Client: The site I'm looking at has a tryptophan on one of its helices, with glutamates on either side. It belongs to a YARHG domain-containing protein from Bacillota, possibly just one domain of it, and I have an 82-residue minibinder.

Target: MTIEYVLPNSSNEEISESDLENLSEWEVRIARNEIMARHGRKFNDESLQEYFDNCSWYSGTVDPEEFDKDYENNLNELEKKNIVTIKNYEKEKGYN

Starting design: DENGNFTNEKVSRPELLFIIIPLLKSIRGKKFDSREARREEVKKLLQEVFEKRKIKFTKENEKEFNELFDFIMDRRERKAKQ

This is the structural model for those sequences.
């Protein structure tokens, strides 16, 4: 079968630290980036691009630079909040 | 694990794919007689990774590997025709 979402509700529910504590570093990175991948964002990072290219739900249609120019309108408020939550978790764990 | 024992640590599909992709890249220039031959080489390399990490390579991991491997190969074959 195909690769499923790491955090399937990250576009419509608030993510907490407890949702992240069972995930590996790579899974946390995927969880953050899949929020944008749902909207078709491509990735400059080869590992991310290859991962999402092997997800049946993913269709890369928007260059990362173009997506990021309109970031505020490409993502809803929950998605933006969840990205920040996950970024902060990555920073706290020393993943970045 | 920390004591050097093999564990039944669960390797998620995202983690497995992250391991498999570099393995596929490592054999990129090699020629194989069939998809099955390529599968066996990649599986061998994957098992070596699991051994180094002291994680048991289970029937579940093998099933997941086979599914992911076929998905990746099918996608590559479609791209090659474009």
């Amino acid at each position: 079968m195909t690769i499923e979402y790491v955090l399937p509700n990250s576009s419509n529910e608030e993510i907490s630290e407890s949702d992240l504590e069972n995930l590996s570093e790579w899974e946390v990175r995927i969880a953050r980036n899949e929020i944008m991948a749902r909207h078709g964002r491509k990735f400059n990072d080869e590992s991310l691009q290859e991962y999402f290219d092997n997800c049946s739900w993913y269709s890369g249609t928007v260059d990362p630079e173009e997506f990021d120019k309109d970031y505020e309108n490409n993502l809803n408020e929950l998605e933006k909040k969840n990205i920040v939550t996950i970024k902060n978790y990555e920073k706290e764990k020393g993943y970045n | 694990d920390e004591n050097g024992n093999f564990t039944n640590e669960k390797v998620s599909r995202p983690e497995l794919l992250f391991i498999i992709i570099p393995l596929l890249k490592s054999i990129r220039g090699k020629k194989f007689d069939s998809r099955e031959a390529r599968r066996e080489e990649v599986k061998k390399l994957l098992q070596e990774v699991f051994e180094k990490r002291k994680i048991k390579f289970t029937k579940e991991n093998e099933k997941e590997f086979n599914e992911l491997f076929d998905f990746i190969m099918d996608r590559r074959e479609r791209k090659a025709k474009q």

Consultant: That tryptophan is the target's W26, and the site also takes in Y51's helix and the N-terminal loop. All structures and outcomes here come from prediction, not measurement, so real binding may differ. Each round is compared with the working design, the best so far.

Client: Round one is R13→Y + R75→F. What do those arginines do?

Consultant: R13, in binder helix 1, grazes the target's M1. R75, in helix 3, lies against the target's D53 and hydrogen-bonds to its backbone. The pair ranks worse, with no reliable placement on the target. Phenylalanine cannot make that hydrogen bond, though either change could be responsible.

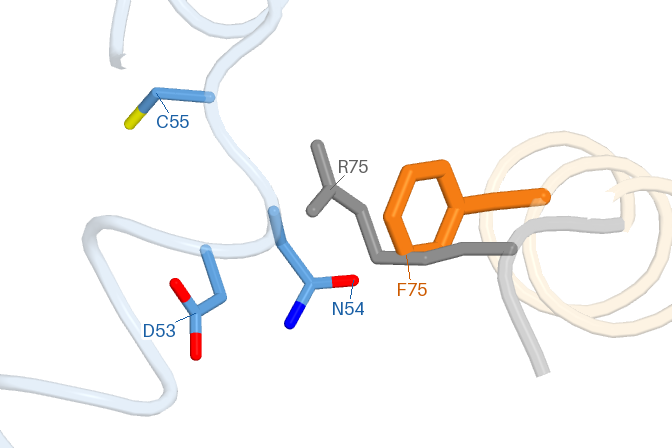
R75→F near the target's D53 and N54, with the old side chain gray, the new one orange and target residues blue. Throughout, dashed lines are the polar contacts of just the one model drawn; the description keeps to bonds found in a majority of the models.

Client: What about P14→I + L17→V in helix 1?

Consultant: P14 rests on the target's V6 and Y51, with a backbone hydrogen bond to W26, while L17 meets I3, Y51 and N54. Predicted affinity is lower, and the binding arrangement is uncertain. Both replacements branch close to the backbone, so perhaps shape matters here as well as hydrophobicity.

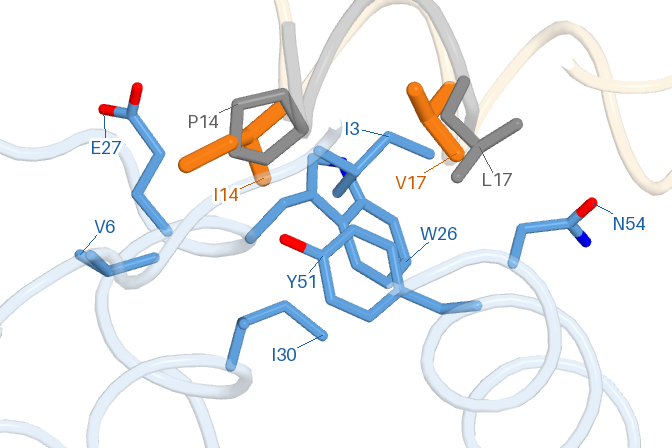
P14→I + L17→V with the target's I3, V6, W26 and Y51.

Client: And R13→T + E15→Q?

Consultant: R13 has its faint contact with the target's M1. E15, in helix 1, hydrogen-bonds to the target's S24 and leans on W26 and the like-charged E27. This is expected to hurt, and no dependable pose emerges. Any relief of charge repulsion apparently falls short.

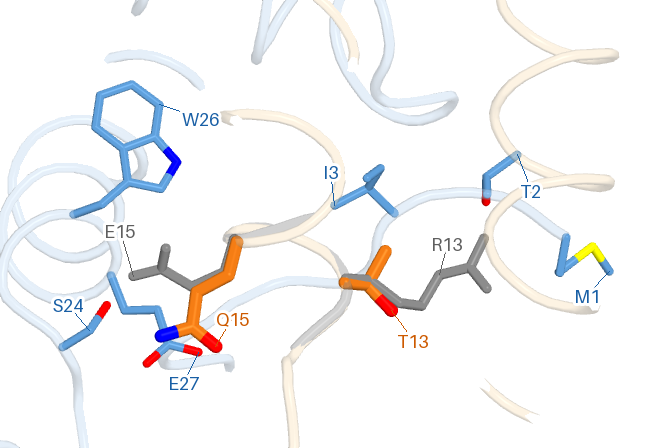
R13→T + E15→Q laid onto the earlier design's pose, near the target's M1, S24, W26 and E27.

Client: In helix 3, how does E67→Y + L68→K fare?

Consultant: E67 brushes the target's M1, and L68 sits against its I3. The variant is predicted to bind worse, without a settled pose. Putting a charge beside a hydrophobic side chain is a plausible cost, but the tyrosine may contribute.

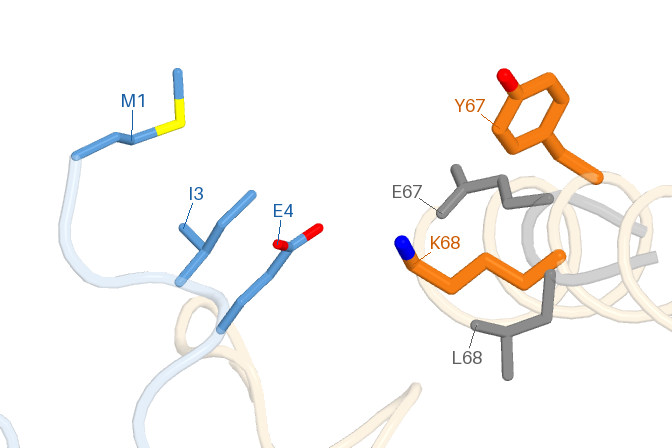
E67→Y + L68→K beside the target's M1, I3 and E4.

Client: Suppose R75→H is made alone.

Consultant: That tests the arginine bonded to the backbone of the target's D53. It is predicted to weaken binding, and the docking becomes uncertain. Histidine can donate a hydrogen bond but is shorter and mostly neutral, so arginine's reach or charge probably matters.

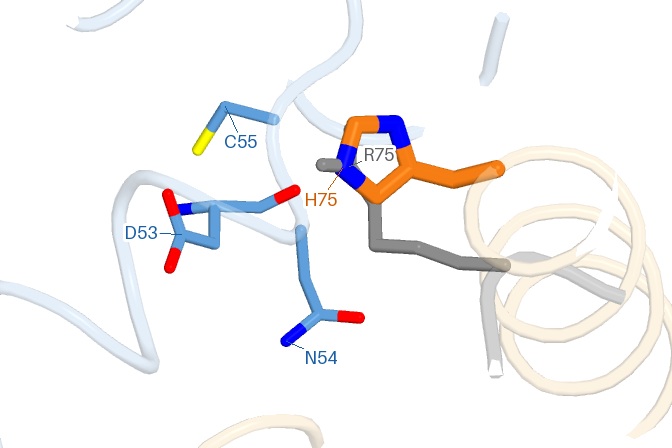
R75→H near the target's D53, N54 and C55.

Client: What of E67→K + L68→I?

Consultant: These again replace the residues facing the target's M1 and I3. The result ranks worse, with no trustworthy pose to inspect. Keeping position 68 hydrophobic is not sufficient in this pair, where the charge reversal at 67 could also be the problem.

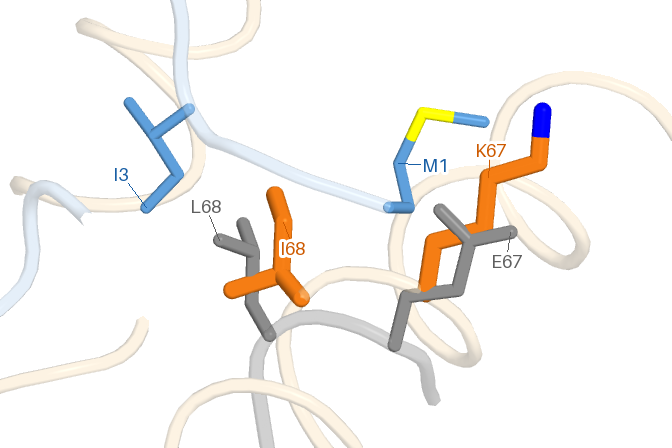
E67→K + L68→I beside the target's M1 and I3.

Client: Round seven is E64→S + I72→V, both in helix 3.

Consultant: E64 has no lasting target contact, and I72 just reaches the target's N54. Predicted affinity is far higher, so both enter the working design. S64 stays clear of the target, and V72 only skims E50 and N54, which explains little. Elsewhere, the binder's R13 gains a salt bridge to E4, P14 also meets E4, and F18 reaches I30. Helix 1 may be seating better.

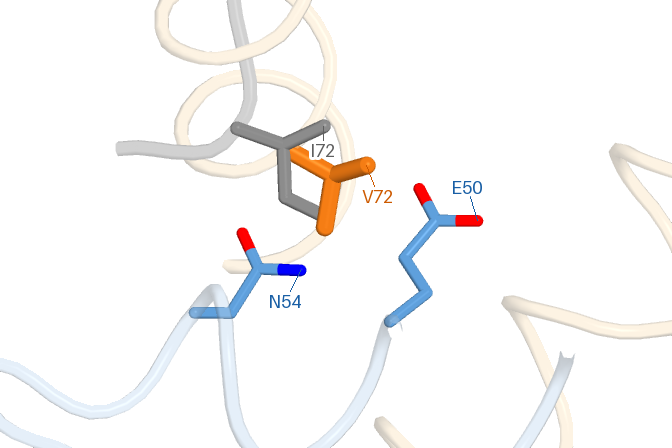
I72→V near the target's E50 and N54.

Client: What happens with K25→V?

Consultant: K25, in helix 1, lies along the target's E46 and forms a salt bridge with it. The change is predicted to strengthen binding greatly, and it is kept. Valine still touches E46. The binder's I19 now meets W26, P22 meets S47, and P14 trades Y51 for I3. A compact side chain may let the helix settle closer, outweighing an exposed salt bridge.

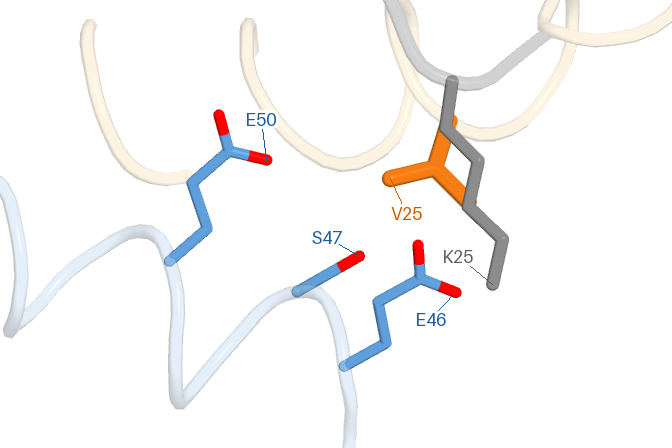
K25→V with the target's E46, S47 and E50.

Client: And E41→V in helix 2?

Consultant: E41 makes no steady contact with the target. Predicted affinity is about the same, so the working design stands. Valine makes none either, which probably explains the indifference, although the binder's P14 loses touch with I3.

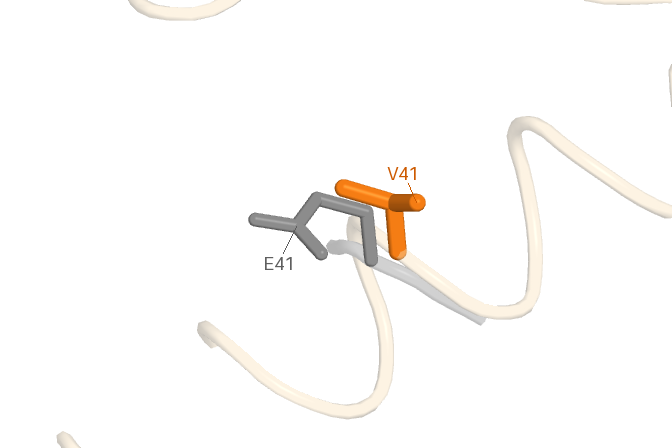
E41→V, with no target residue close enough to draw.

Client: How about P22→Q + R28→K?

Consultant: P22, in helix 1, rests on the target's S47, and R28, in a loop, forms a salt bridge with E46. Together they are expected to help, and both are carried forward. K28 preserves the bridge, while Q22 lightly touches W26, R29 and S47. The binder's F18 gains S47, though P14 loses I3 and V49 loses W26. Removing a proline may steady the helix, but neither change is isolated.

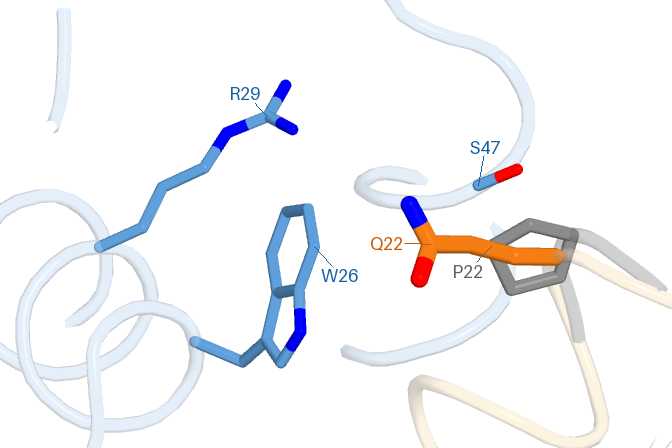
P22→Q near the target's W26, R29 and S47.

Client: Round eleven is V25→A + F71→W.

Consultant: V25 contacts the target's E46, and F71, in helix 3, lies against M1 and N54. This ranks worse. W71 keeps those contacts and adds hydrogen bonding to N54, but A25 only grazes S47, and the binder's K28 loses its bridge to E46. Alanine may be too small to support that end of the interface.

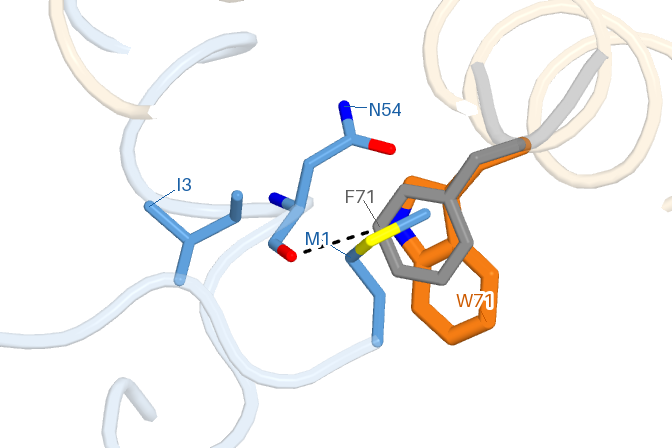
F71→W with the target's M1, I3 and N54.

Client: What would E15→A + R76→Q do?

Consultant: E15 hydrogen-bonds to the target's S24 and touches W26 and E27, while R76, in helix 3, has a salt bridge to E50. Predicted binding is essentially unchanged, and neither is adopted. A15 retains only E27, and Q76 hardly reaches E50. Losing the repulsion with E27 may compensate, as may new helix 2 contacts from the binder's V49 to W26 and R53 to E25.

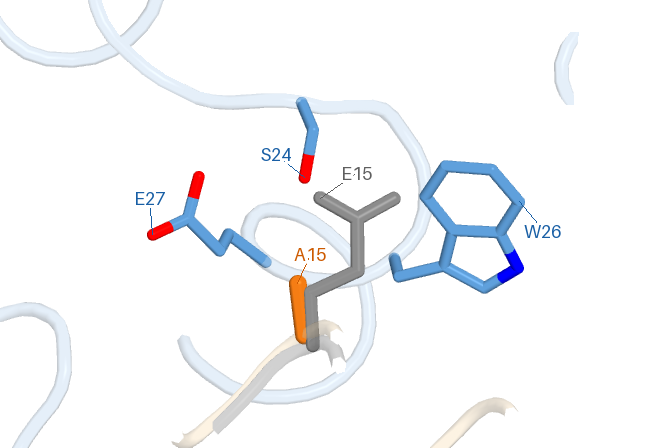
E15→A beside the target's S24, W26 and E27.

Client: And P14→R by itself?

Consultant: P14 is nestled against the target's E4, V6 and Y51. The variant is predicted to bind far worse. R14 keeps V6 and gains a salt bridge to E27, but the binder's neighboring R13 loses M1, its hydrogen bond to the T2 backbone and its bridge to E4. The long side chain seems to dislodge its neighbor from the target's N-terminal loop.

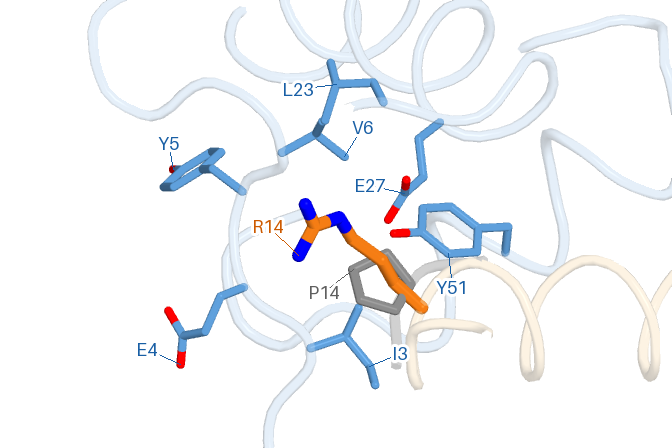
P14→R among the target's E4, V6, E27 and Y51.

Client: What do you expect from S12→Q + I21→M?

Consultant: S12, in the loop before helix 1, hydrogen-bonds to the target's E27. I21, within that helix, contacts S47, E50 and Y51. Predicted affinity is much lower, and the binder finds no convincing position. Both replacements are longer and more flexible, which might spoil a close fit at either spot.

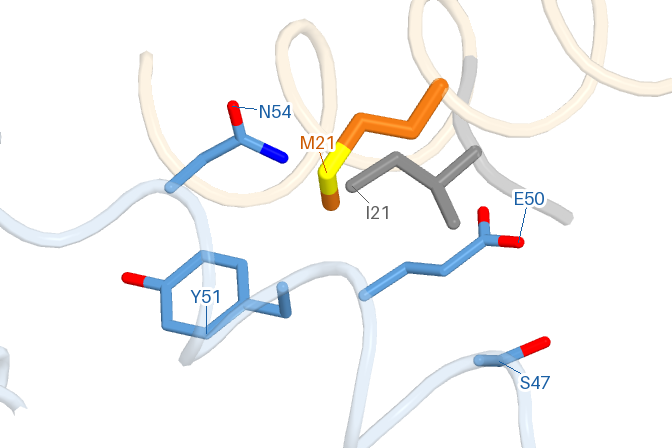
I21→M with the target's S47, E50, Y51 and N54.

Client: Then S12→D + F18→W?

Consultant: S12 has that bond to the target's E27, and F18, in helix 1, sits among W26, R29, I30, S47, L48 and Y51. The pair ranks far worse. D12 has no stable contact, W18 keeps its neighbors except R29, and the binder's R13 loses M1, T2 and E4. Aspartate could repel E27, or the larger ring could shift the helix.

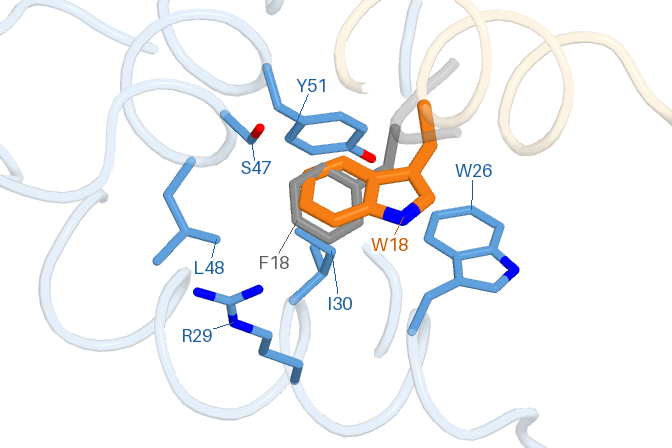
F18→W among the target's W26, R29, I30, L48 and Y51.

Client: Round sixteen is R53→V + F71→M.

Consultant: The binder's R53, in helix 2, only brushes the target's W26, and F71 touches M1 and N54. This is predicted to strengthen binding, and both join the working design. V53 lies against W26, as does the binder's V49 again, while M71 adds I3 to the old contacts. Each plausibly improves hydrophobic contact, so the credit cannot be divided.

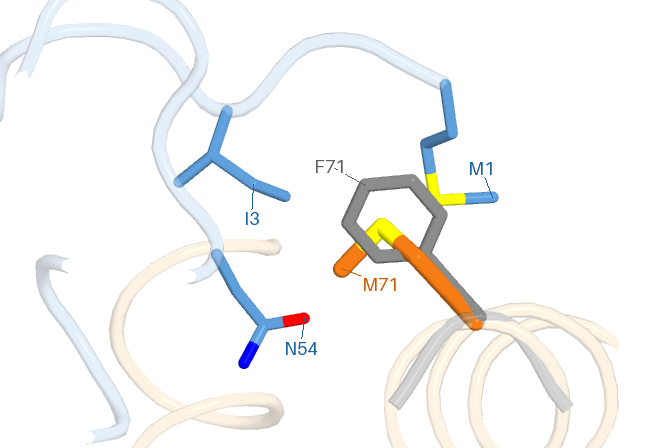
F71→M with the target's M1, I3 and N54.

Client: What about V53→W + V72→L?

Consultant: The binder's V53 rests on the target's W26, and V72 skims E50 and N54. These changes are expected to hurt. L72 contacts E50 more fully, but W53 scarcely meets W26. The binder's Q22 swaps a hydrogen bond to W26 for one to S47, E15 loses its packing against S24, and F18 loses R29. The added bulk may disturb the fit around W26.

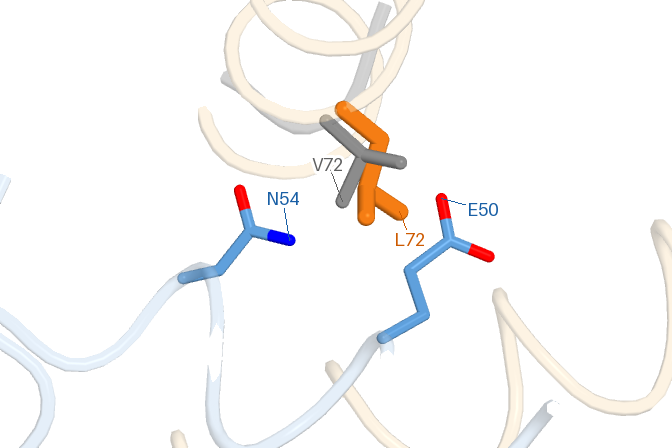
V72→L near the target's E50 and N54.

Client: And L17→R + F18→Y?

Consultant: L17 covers the target's I3 and Y51, and F18 fills the hollow lined by W26, I30, L48 and Y51. Predicted affinity is far lower, with no credible pose. A charge and a hydroxyl are probably costly to bury in this largely hydrophobic patch, though their effects are not separated.

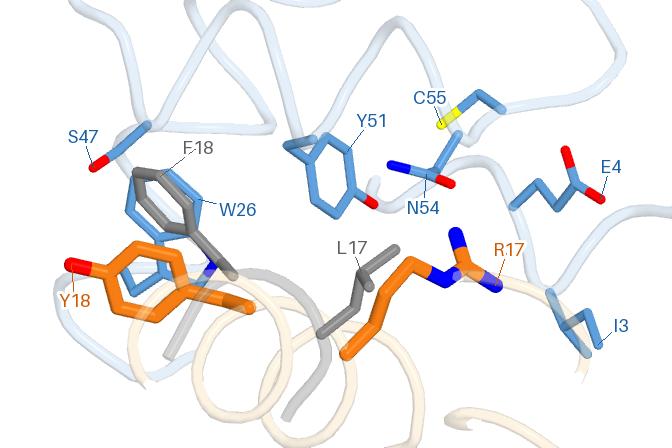
L17→R + F18→Y near the target's I3, W26, S47 and Y51.

Client: How does S12→T + R75→L fare?

Consultant: S12 bonds to the target's E27, while R75 bonds to the D53 backbone and lies along D53 and N54. The pair is predicted to weaken binding severely, leaving the placement unresolved. Threonine keeps a hydroxyl but adds bulk, and leucine has no side-chain donor. Given the histidine result, losing R75 is a likely contributor.

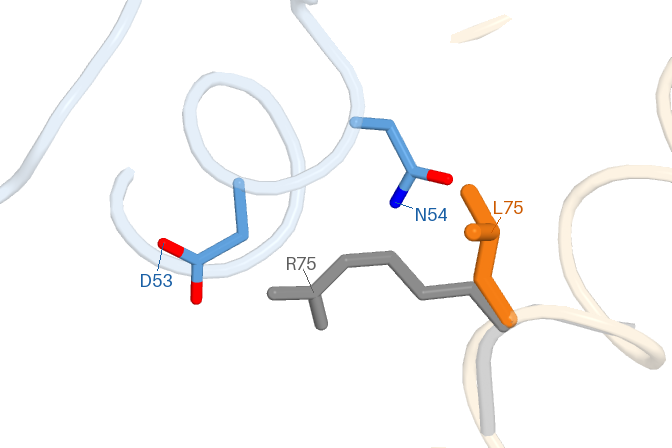
R75→L laid onto the earlier design's pose, beside the target's D53 and N54.

Client: Which design comes out best overall?

Consultant: The one from round sixteen, carrying P22→Q + K25→V + R28→K + R53→V + E64→S + F71→M + I72→V. It ranks far better than the start, and its interface is predicted with confidence.

Final design: DENGNFTNEKVSRPELLFIIIQLLVSIKGKKFDSREARREEVKKLLQEVFEKVKIKFTKENEKSFNELFDMVMDRRERKAKQ

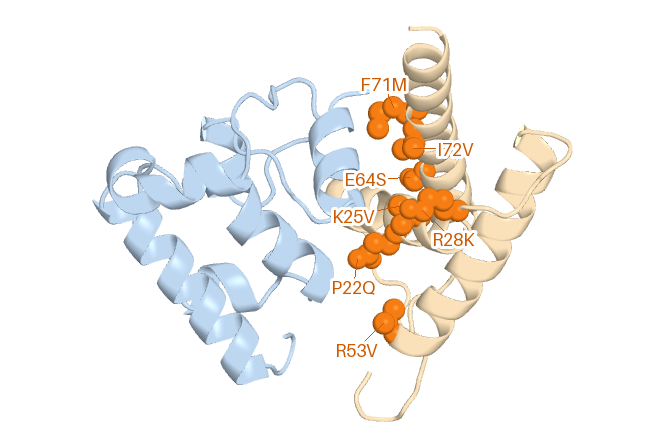
The final complex, with the target pale blue, the binder pale orange and side chains that differ from the start as orange spheres.

Client: So what does this target want from a binder?

Consultant: The predictions favor a hydrophobic face on helix 1, with P14, L17, F18 and I21 gathered around the target's Y51 and F18 also reaching W26 and I30. They favor modest aliphatic side chains, the binder's I19, V49 and V53, against W26, along with a flexible M71 by the target's M1 and I3 and valines at binder positions 25 and 72.

Around the rim, they favor a small hydroxyl at binder position 12 for E27, arginines at 13 for E4 and at 75 for the D53 backbone, and a positive charge at 28 for E46. Binder positions 15, 41 and 76 look more tolerant.

They argue against replacing R75, putting a long charged residue at 14, and adding bulk or polarity at 17 and 18, although evidence from paired changes is less certain. An extra salt bridge or hydrogen bond does not ensure higher predicted affinity when neighboring contacts are lost.